# Mutating a minibinder against a Stentor cystatin domain

The target is a cystatin domain-containing protein from *Stentor coeruleus*.

Target sequence: MKAGGFNAAQAATGEVQNIIEQVRNAVADQIGNVGEYRAHSFQRQVVAGTNYKVKVHIFGDQYIHIKVFVPLPYTQQPPQLSTCETGKTESDPIN

Starting binder sequence: SLSPGEERILKKLERRNVRRLHRNLKREFERLERKGVSSREFKSIKKAFLVVWEAFRKHVDRLSLKMLMQYAQMFRDLAERIKPFQ

The predicted pose of the binder on its target:
């Protein structure tokens, strides 16, 4: 069971792609160089900032799920990678 | 592209939009609280709402148009999060 508050999964947008690009190097540090690295879908939750859970297409039929924290706008701080989970498929739910 | 005058006007309008969204959501929190809504999730959403508003209020003078639009979106997201309690 998870705490509520994430929106329903949505198709990725250019904004979400921009966010995950800013943590690309952190992801690569954990799982090696990634190929396509395209946001597929996401959920988000406003806290003191915004948590994003993003399904990312890597190559072929391989996906990862990452969690990224975006600090409040006034801080002007970059997104921060929270978690990275490998071994996902297109249909695996984001949890 | 926006002229400096156009950008200044849009920032004023967006500041008003954020304040309107905040006011509407504040009223909704008050209404739900009068109805007795007090779950852990509801309280967590209210905490986020208060933190986001305080950050906006404290820094509004220095926010870019893009940042103002981000705050507006955050209040819209929070309004969506409380719909199950309505």
């Amino acid at each position: 069971m998870k705490a509520g508050g994430f929106n329903a999964a949505q198709a990725a947008t250019g904004e979400v792609q921009n966010i995950i690009e800013q943590v690309r190097n952190a992801v690569a540090d954990q799982i090696g160089n990634v190929g396509e690295y395209r946001a597929h879908s996401f959920q988000r939750q406003v806290v003191a900032g915004t948590n994003y859970k993003v399904k990312v297409h890597i190559f072929g039929d391989q996906y990862i799920h990452i969690k990224v924290f975006v600090p409040l706008p006034y801080t002007q701080q970059p997104p921060q990678l929270s978690t990275c989970e490998t071994g996902k498929t297109e249909s695996d739910p984001i949890n | 592209s926006l002229s400096p005058g156009e950008e200044r006007i849009l920032k004023k309008l967006e500041r008003r939009n954020v304040r309107r969204l905040h006011r509407n959501l504040k009223r909704e929190f008050e209404r739900l609280e009068r109805k007795g809504v007090s779950s852990r999730e509801f309280k967590s959403i209210k905490k986020a709402f208060l933190v986001v508003w305080e950050a906006f209020r404290k820094h509004v003078d220095r926010l870019s148009l893009k940042m103002l639009m981000q705050y507006a979106q955050m209040f819209r997201d929070l309004a969506e999060r409380i719909k199950p309690f309505q």

All structures and effects on binding described here are computed predictions, not measurements.

## Candidate 1: A55L, Y71K, R81E

Together, A55L, Y71K and R81E are predicted to be very harmful relative to the starting design, our first reference. In that design, binder Ala55 rests against target Tyr74, binder Tyr71 against target Pro73, and binder Arg81 hydrogen-bonds to the backbone of target Gly5. The candidate cannot be placed reliably on the target, so there are no new contacts to inspect, and no single mutation can be blamed.

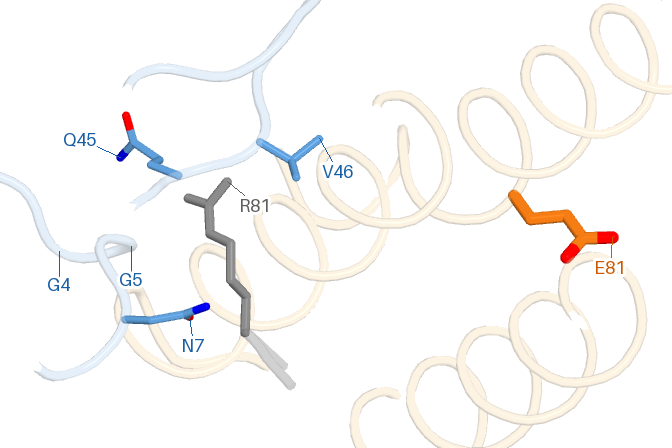
R81E, with the candidate laid onto the earlier pose near target Gly5, Gln45 and Val46; the old side chain is gray, the new one orange and the target residues blue. In every panel, a dashed line is a polar contact in that particular model; the description keeps to bonds found in a majority of the models.

## Candidate 2: R81Q

R81Q comes out ahead of the starting design in the prediction and becomes the reference. Binder Arg81, on helix 3, contacts target Gly5, whereas glutamine lies against target Gln45 and Val46 and hydrogen-bonds to the Val46 backbone. A shorter, neutral amide seems to suit this strand, offering a polar bond and close packing at once.

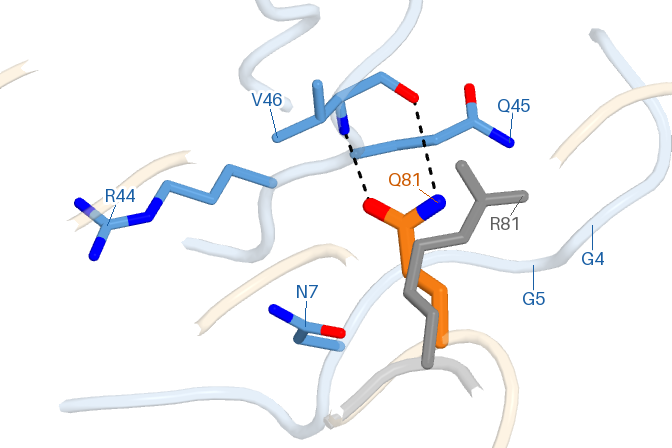
R81Q beside target Gly5, Gln45 and Val46.

## Candidate 3: D77E

With D77E, predicted affinity falls. Like binder Asp77, the glutamate forms a salt bridge with target Arg44 and touches target Val46, and it adds a hydrogen bond to target Asn7. However, binder Gln81 loses its packing against Val46. The extra methylene may disturb the neighboring fit by more than the new bond repays.

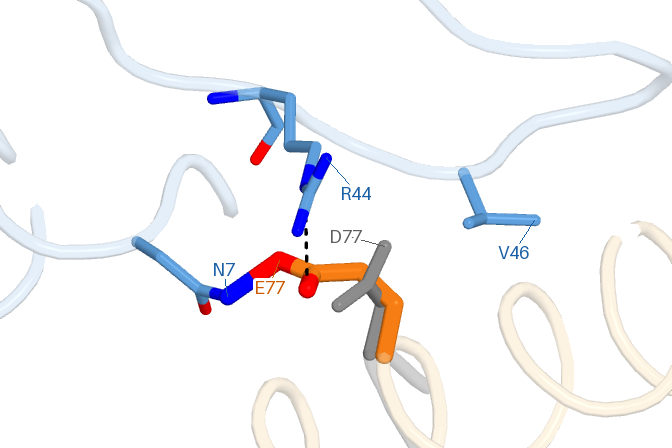
D77E with target Asn7, Arg44 and Val46.

## Candidate 4: A48P, L63M

The pair A48P and L63M underperforms the reference in silico. Binder Ala48 touches target Val47, and proline reaches target Val46 as well. Meanwhile, methionine gives up the contact of binder Leu63 with target Tyr74, binder Val51 leaves target Ala48, and binder Gln81 stops packing against Val46. Proline lacks a backbone NH and may distort helix 2, but its effect cannot be separated from that of L63M.

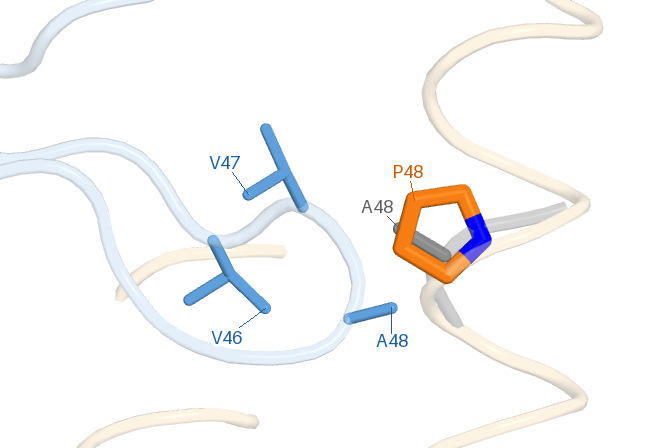
Binder mutation A48P facing target Val46, Val47 and Ala48.

## Candidate 5: V51I, E80N, Q81K

Combining V51I, E80N and Q81K makes predicted affinity fall sharply. Binder position 51 still touches target Ala48, and position 80 has no stable contact before or after. The visible change is at binder position 81, where lysine abandons target Gln45 and Val46 to hydrogen-bond with the backbone of target Gly5 and Phe6. This resembles the original arginine and suggests that leaving the strand is costly, although the other mutations may contribute.

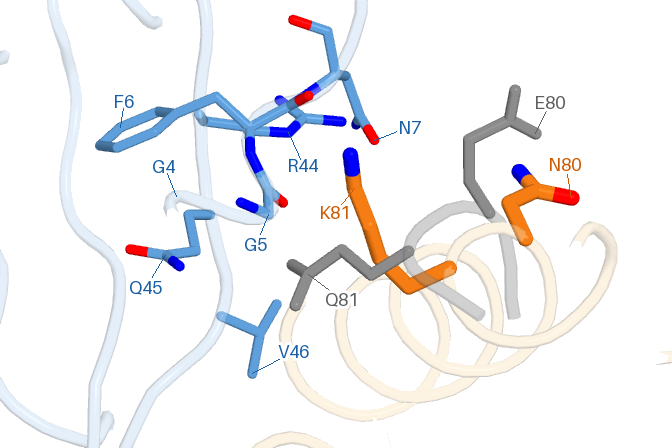
Q81K and E80N near target Gly5, Phe6, Gln45 and Val46.

## Candidate 6: Q73W

On its own, Q73W is predicted to be very harmful. Binder Gln73 lies against target Arg44, and with tryptophan there the complex has no dependable arrangement. The bulky indole may not fit beside an arginine that also pairs with binder Asp77.

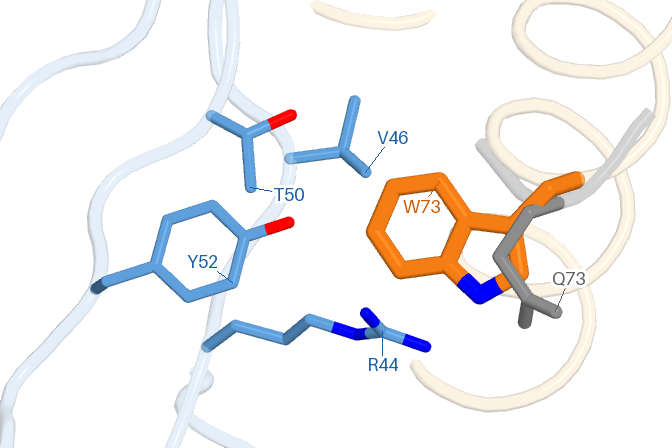
Q73W with target Arg44, Val46, Thr50 and Tyr52.

## Candidate 7: E41I, Q73M, E80N

The candidate carrying E41I, Q73M and E80N comes out behind in the prediction. Binder Glu41 sits against target Gly4, which isoleucine only grazes. Binder Met73 preserves the contact with target Arg44, and binder Asn80 gains a faint one with target Asn7. Binder Gln81 again loses its packing on target Val46. That loss or the looser fit at Gly4 could explain the decline.

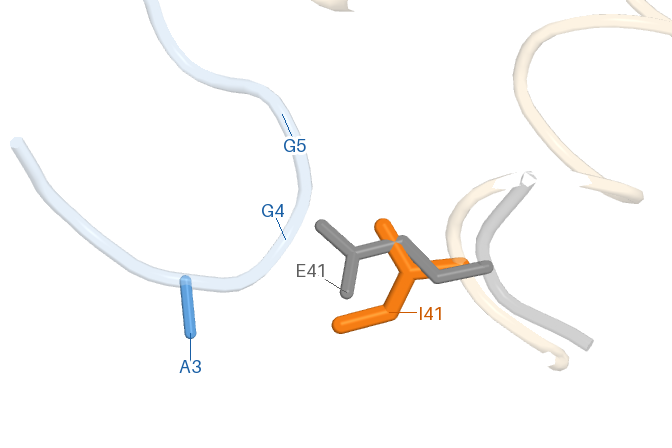
E41I near target Ala3, Gly4 and Gly5.

## Candidate 8: L63R, M67L, D77K

With L63R, M67L and D77K, the design underperforms badly in silico, and its placement becomes uncertain. In the reference, binder Leu63 meets target Tyr74, binder Met67 meets target Pro73 and Gln76, and binder Asp77 pairs with target Arg44. Lysine would turn that salt bridge into a meeting of positive charges, while arginine would bring charge into a hydrophobic contact. Both are plausible causes, but neither is tested alone.

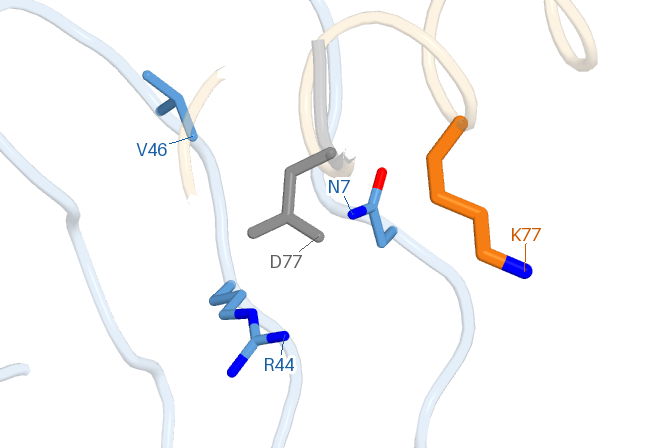
D77K, with the candidate laid onto the earlier pose beside target Asn7, Arg44 and Val46.

## Candidate 9: L78F, E80Q, Q81E

The mutations L78F, E80Q and Q81E put this candidate far behind in the prediction. Binder Phe78 touches target Val46 as leucine does, and binder Gln80 just brushes target Asn7. Binder Glu81 retains a hydrogen bond to the Val46 backbone but loses glutamine's packing against target Gln45 and Val46. A carboxylate is harder to bury than an amide, and the larger ring may crowd the site. Keeping the hydrogen bond appears insufficient.

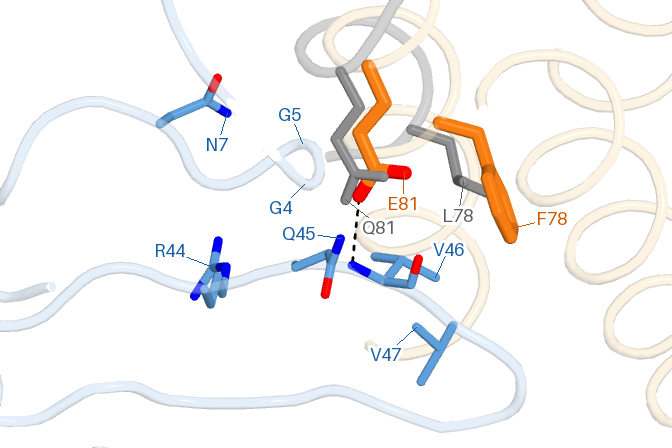
Q81E and L78F around target Gln45, Val46 and Val47.

## Candidate 10: I45V, M69K, A79V

With I45V, M69K and A79V, predicted affinity rises, and all three join R81Q in the reference. Binder Val45 settles against target Gly4, where isoleucine makes no lasting contact. Binder positions 69 and 79 still do not engage the target. Elsewhere, binder Gln81 gains a backbone-to-backbone hydrogen bond with Gly4, and binder Pro84 and Phe85 meet target Ala3. The set seems to seat the target's N-terminal segment more closely, though no one mutation can take the credit.

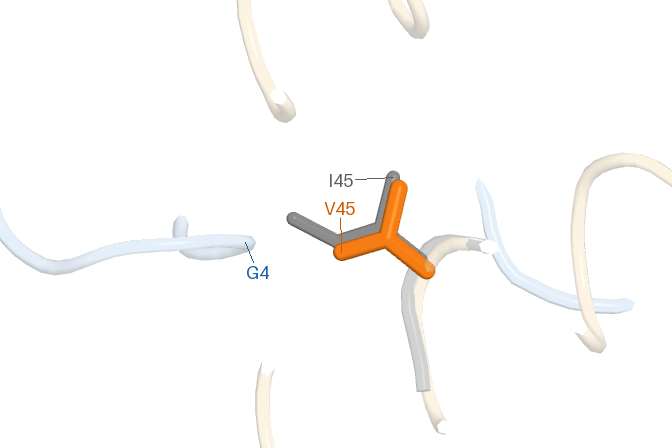
I45V next to target Gly4.

## Candidate 11: E54D, A55G

E54D with A55G outperforms the reference in silico, so both are carried forward. Neither acid at binder position 54 holds a target contact. Removing the methyl group of binder Ala55 leaves only a glancing touch on target Tyr74. The contacts do not explain the gain; extra room for the tyrosine ring is one possibility.

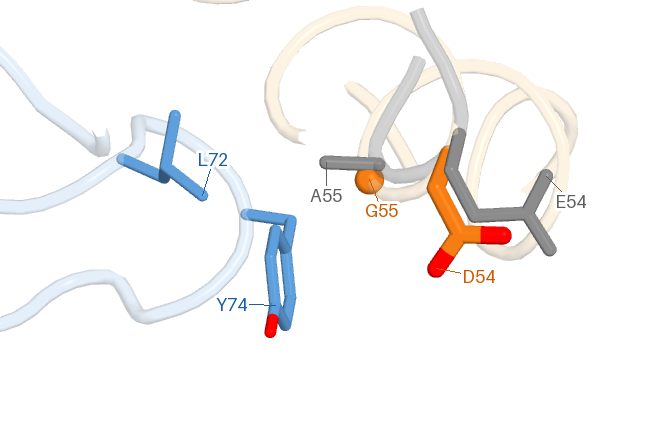
A55G and E54D near target Leu72 and Tyr74.

## Candidate 12: V52S, G55W, Q70Y

Introducing V52S, G55W and Q70Y is predicted to be strongly harmful. In the reference, binder Val52 lightly touches target Val46, Val47 and Leu72, binder Gly55 skims target Tyr74, and binder Gln70 rests on target Pro73. No trustworthy complex emerges for the candidate. Two new aromatic rings could crowd the target's Pro73 loop, and serine puts a polar group by a hydrophobic patch.

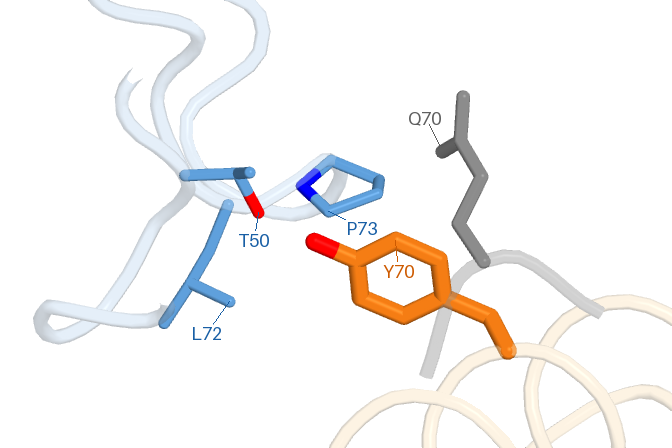
Q70Y with target Thr50, Leu72 and Pro73.

## Candidate 13: Y71I

Y71I alone makes predicted affinity fall steeply. Binder Tyr71 lies against target Pro73, which isoleucine scarcely reaches, and binder Leu63 also loses target Tyr74. Aromatic rings often pair well with proline, and a shorter, branched side chain probably cannot supply the same surface or support the neighboring contact. Candidate 1 also lacks this tyrosine, which fits that reading.

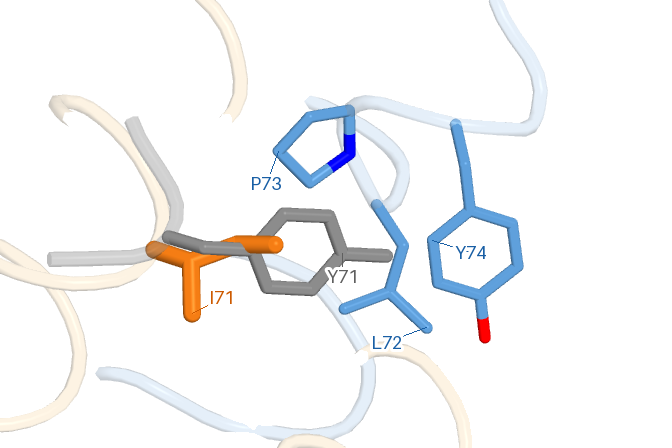
Y71I beside target Leu72, Pro73 and Tyr74.

## Candidate 14: E7N, R15K, V51E

Taken together, E7N, R15K and V51E are predicted to be harmless, but they bring no clear gain and are not kept. Binder positions 7 and 15, on helix 1, have no regular target partner. Glutamate at binder position 51 touches target Ala48 as valine does, perhaps through its methylene groups while the charge stays in water.

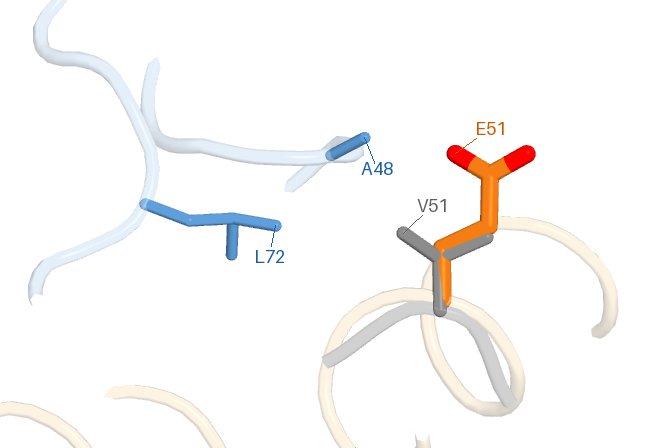
V51E near target Ala48 and Leu72.

## Candidate 15: L78I, P84D

L78I plus P84D comes out behind in the prediction. Binder position 78 keeps its contact with target Val46, and binder Asp84 leans on target Ala3, which Pro84 only grazes in the current reference. These contacts do not account for the decline. Beta branching at position 78 or the new charge at position 84 might be unfavorable.

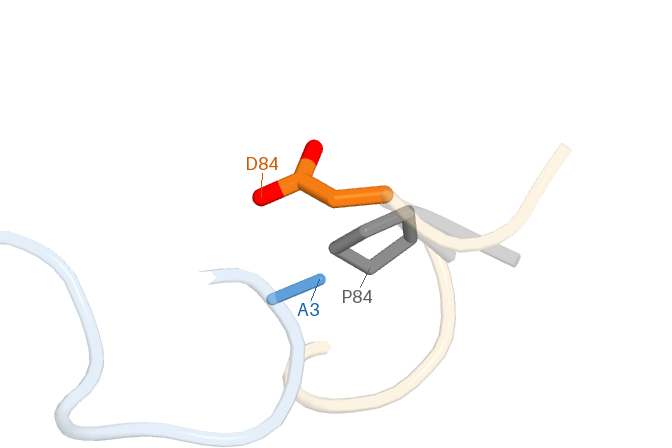
P84D beside target Ala3.

## Candidate 16: E30D

E30D leaves predicted affinity about level, and the reference stands. Binder position 30 lies on helix 1 and makes no persistent target contact with either acid, so shortening it presumably matters little to the interface.

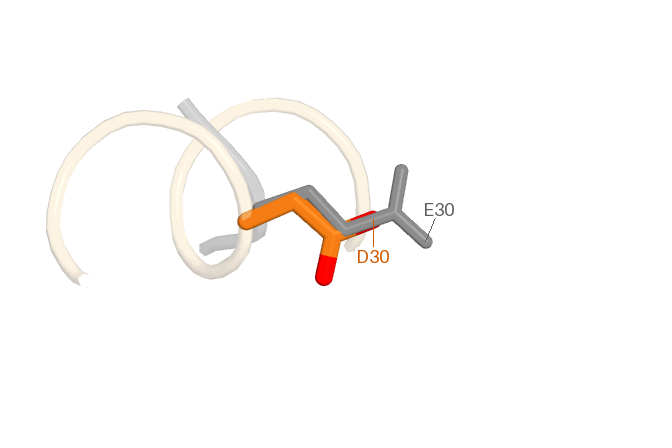
E30D, with no target residue close enough to draw.

## Candidate 17: D61G

D61G is predicted to be harmless, though it is not adopted. Neither residue at this site on binder helix 2 engages the target. Glycine can destabilize a helix, but no such cost is apparent in this comparison.

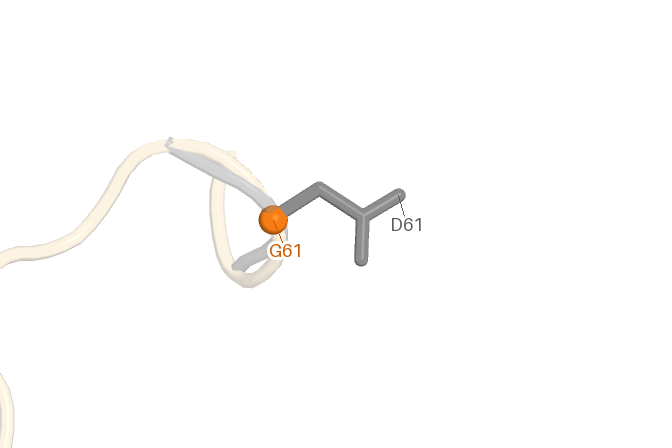
D61G, with no target residue within drawing range.

## Candidate 18: V37P, K58T

V37P with K58T roughly ties the reference in silico and is set aside. Binder positions 37, in a loop, and 58, on helix 2, lack stable target contacts before and after. Loops generally accommodate proline more readily than helices do, which may help explain the tolerance.

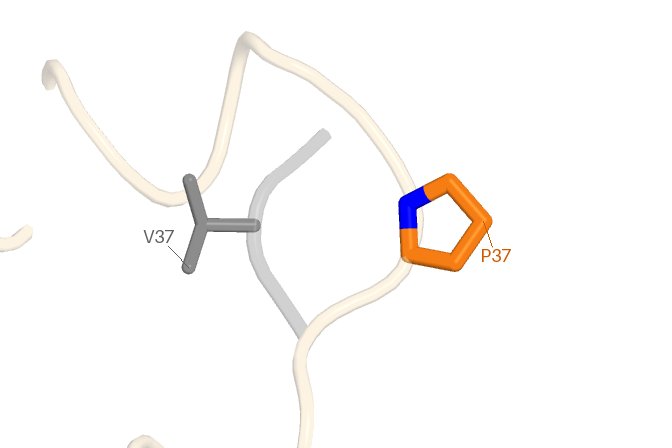
V37P, with the old binder laid onto the new pose and no target residue near enough to show.

## Candidate 19: L63D, Q70R, D77E

With L63D, Q70R and D77E, predicted affinity falls a long way, and the binder has no well-defined position on the target. The original binder residues all make contacts: Leu63 with target Tyr74, Gln70 with target Pro73, and Asp77 with target Arg44 and Val46. D77E is already unfavorable alone in candidate 3, and two new charges beside the largely nonpolar Pro73 loop may add to the cost.

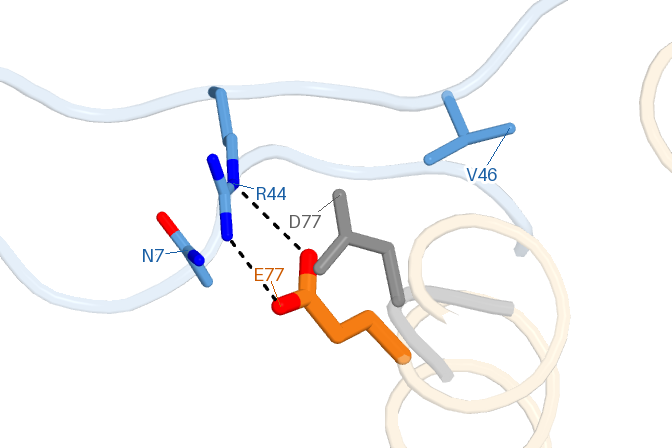
D77E near target Asn7, Arg44 and Val46.

## The resulting design

The best design overall is candidate 11, which carries I45V, E54D, A55G, M69K, A79V and R81Q. It comes out far ahead of the start in the prediction, and its interface is modelled with confidence.

Final binder sequence: SLSPGEERILKKLERRNVRRLHRNLKREFERLERKGVSSREFKSVKKAFLVVWDGFRKHVDRLSLKMLKQYAQMFRDLVEQIKPFQ

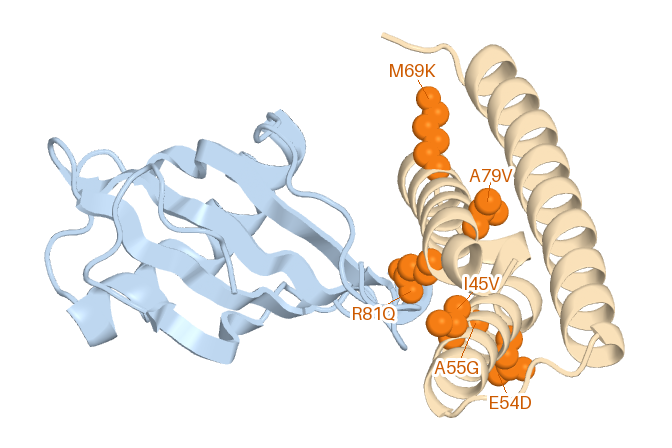
The whole final complex, with the target pale blue, the binder pale orange and the side chains that differ from the start as orange spheres.

## What this target wants from a binder

Along the target strand from Arg44 to Val46, the predictions favor closely fitted side chains from binder helix 3. Binder position 81 does best with glutamine, a neutral amide that both packs and bonds to the backbone. Position 77 prefers the short acid aspartate opposite target Arg44, with binder Gln73 alongside. Binder Met74 and Leu78 provide hydrophobic cover for target Val46, and Met74, never mutated here, also reaches target Gly49, Leu72 and Pro73.

Around target Pro73 and Tyr74, the predictions favor the aromatic ring of binder Tyr71, accompanied by binder His59, Leu63, Met67 and Gln70. A small residue at binder position 55 also seems preferable, though that evidence comes only from combined mutations. Binder Val45 and Phe85 meet target Gly4 and Ala3, respectively. Binder Ala48 meets target Val47, and binder position 51 accepts valine or glutamate against target Ala48.

The clearest changes to avoid, each predicted to be harmful alone, are Y71I, Q73W and D77E. The combined mutations argue more tentatively against bulk at binder position 55, proline at 48, replacement of Leu78, positive charge at 77 and either charge at 63 or 81. Mutations outside the interface often change little, and an added hydrogen bond need not improve predicted affinity when packing against target Val46 is lost.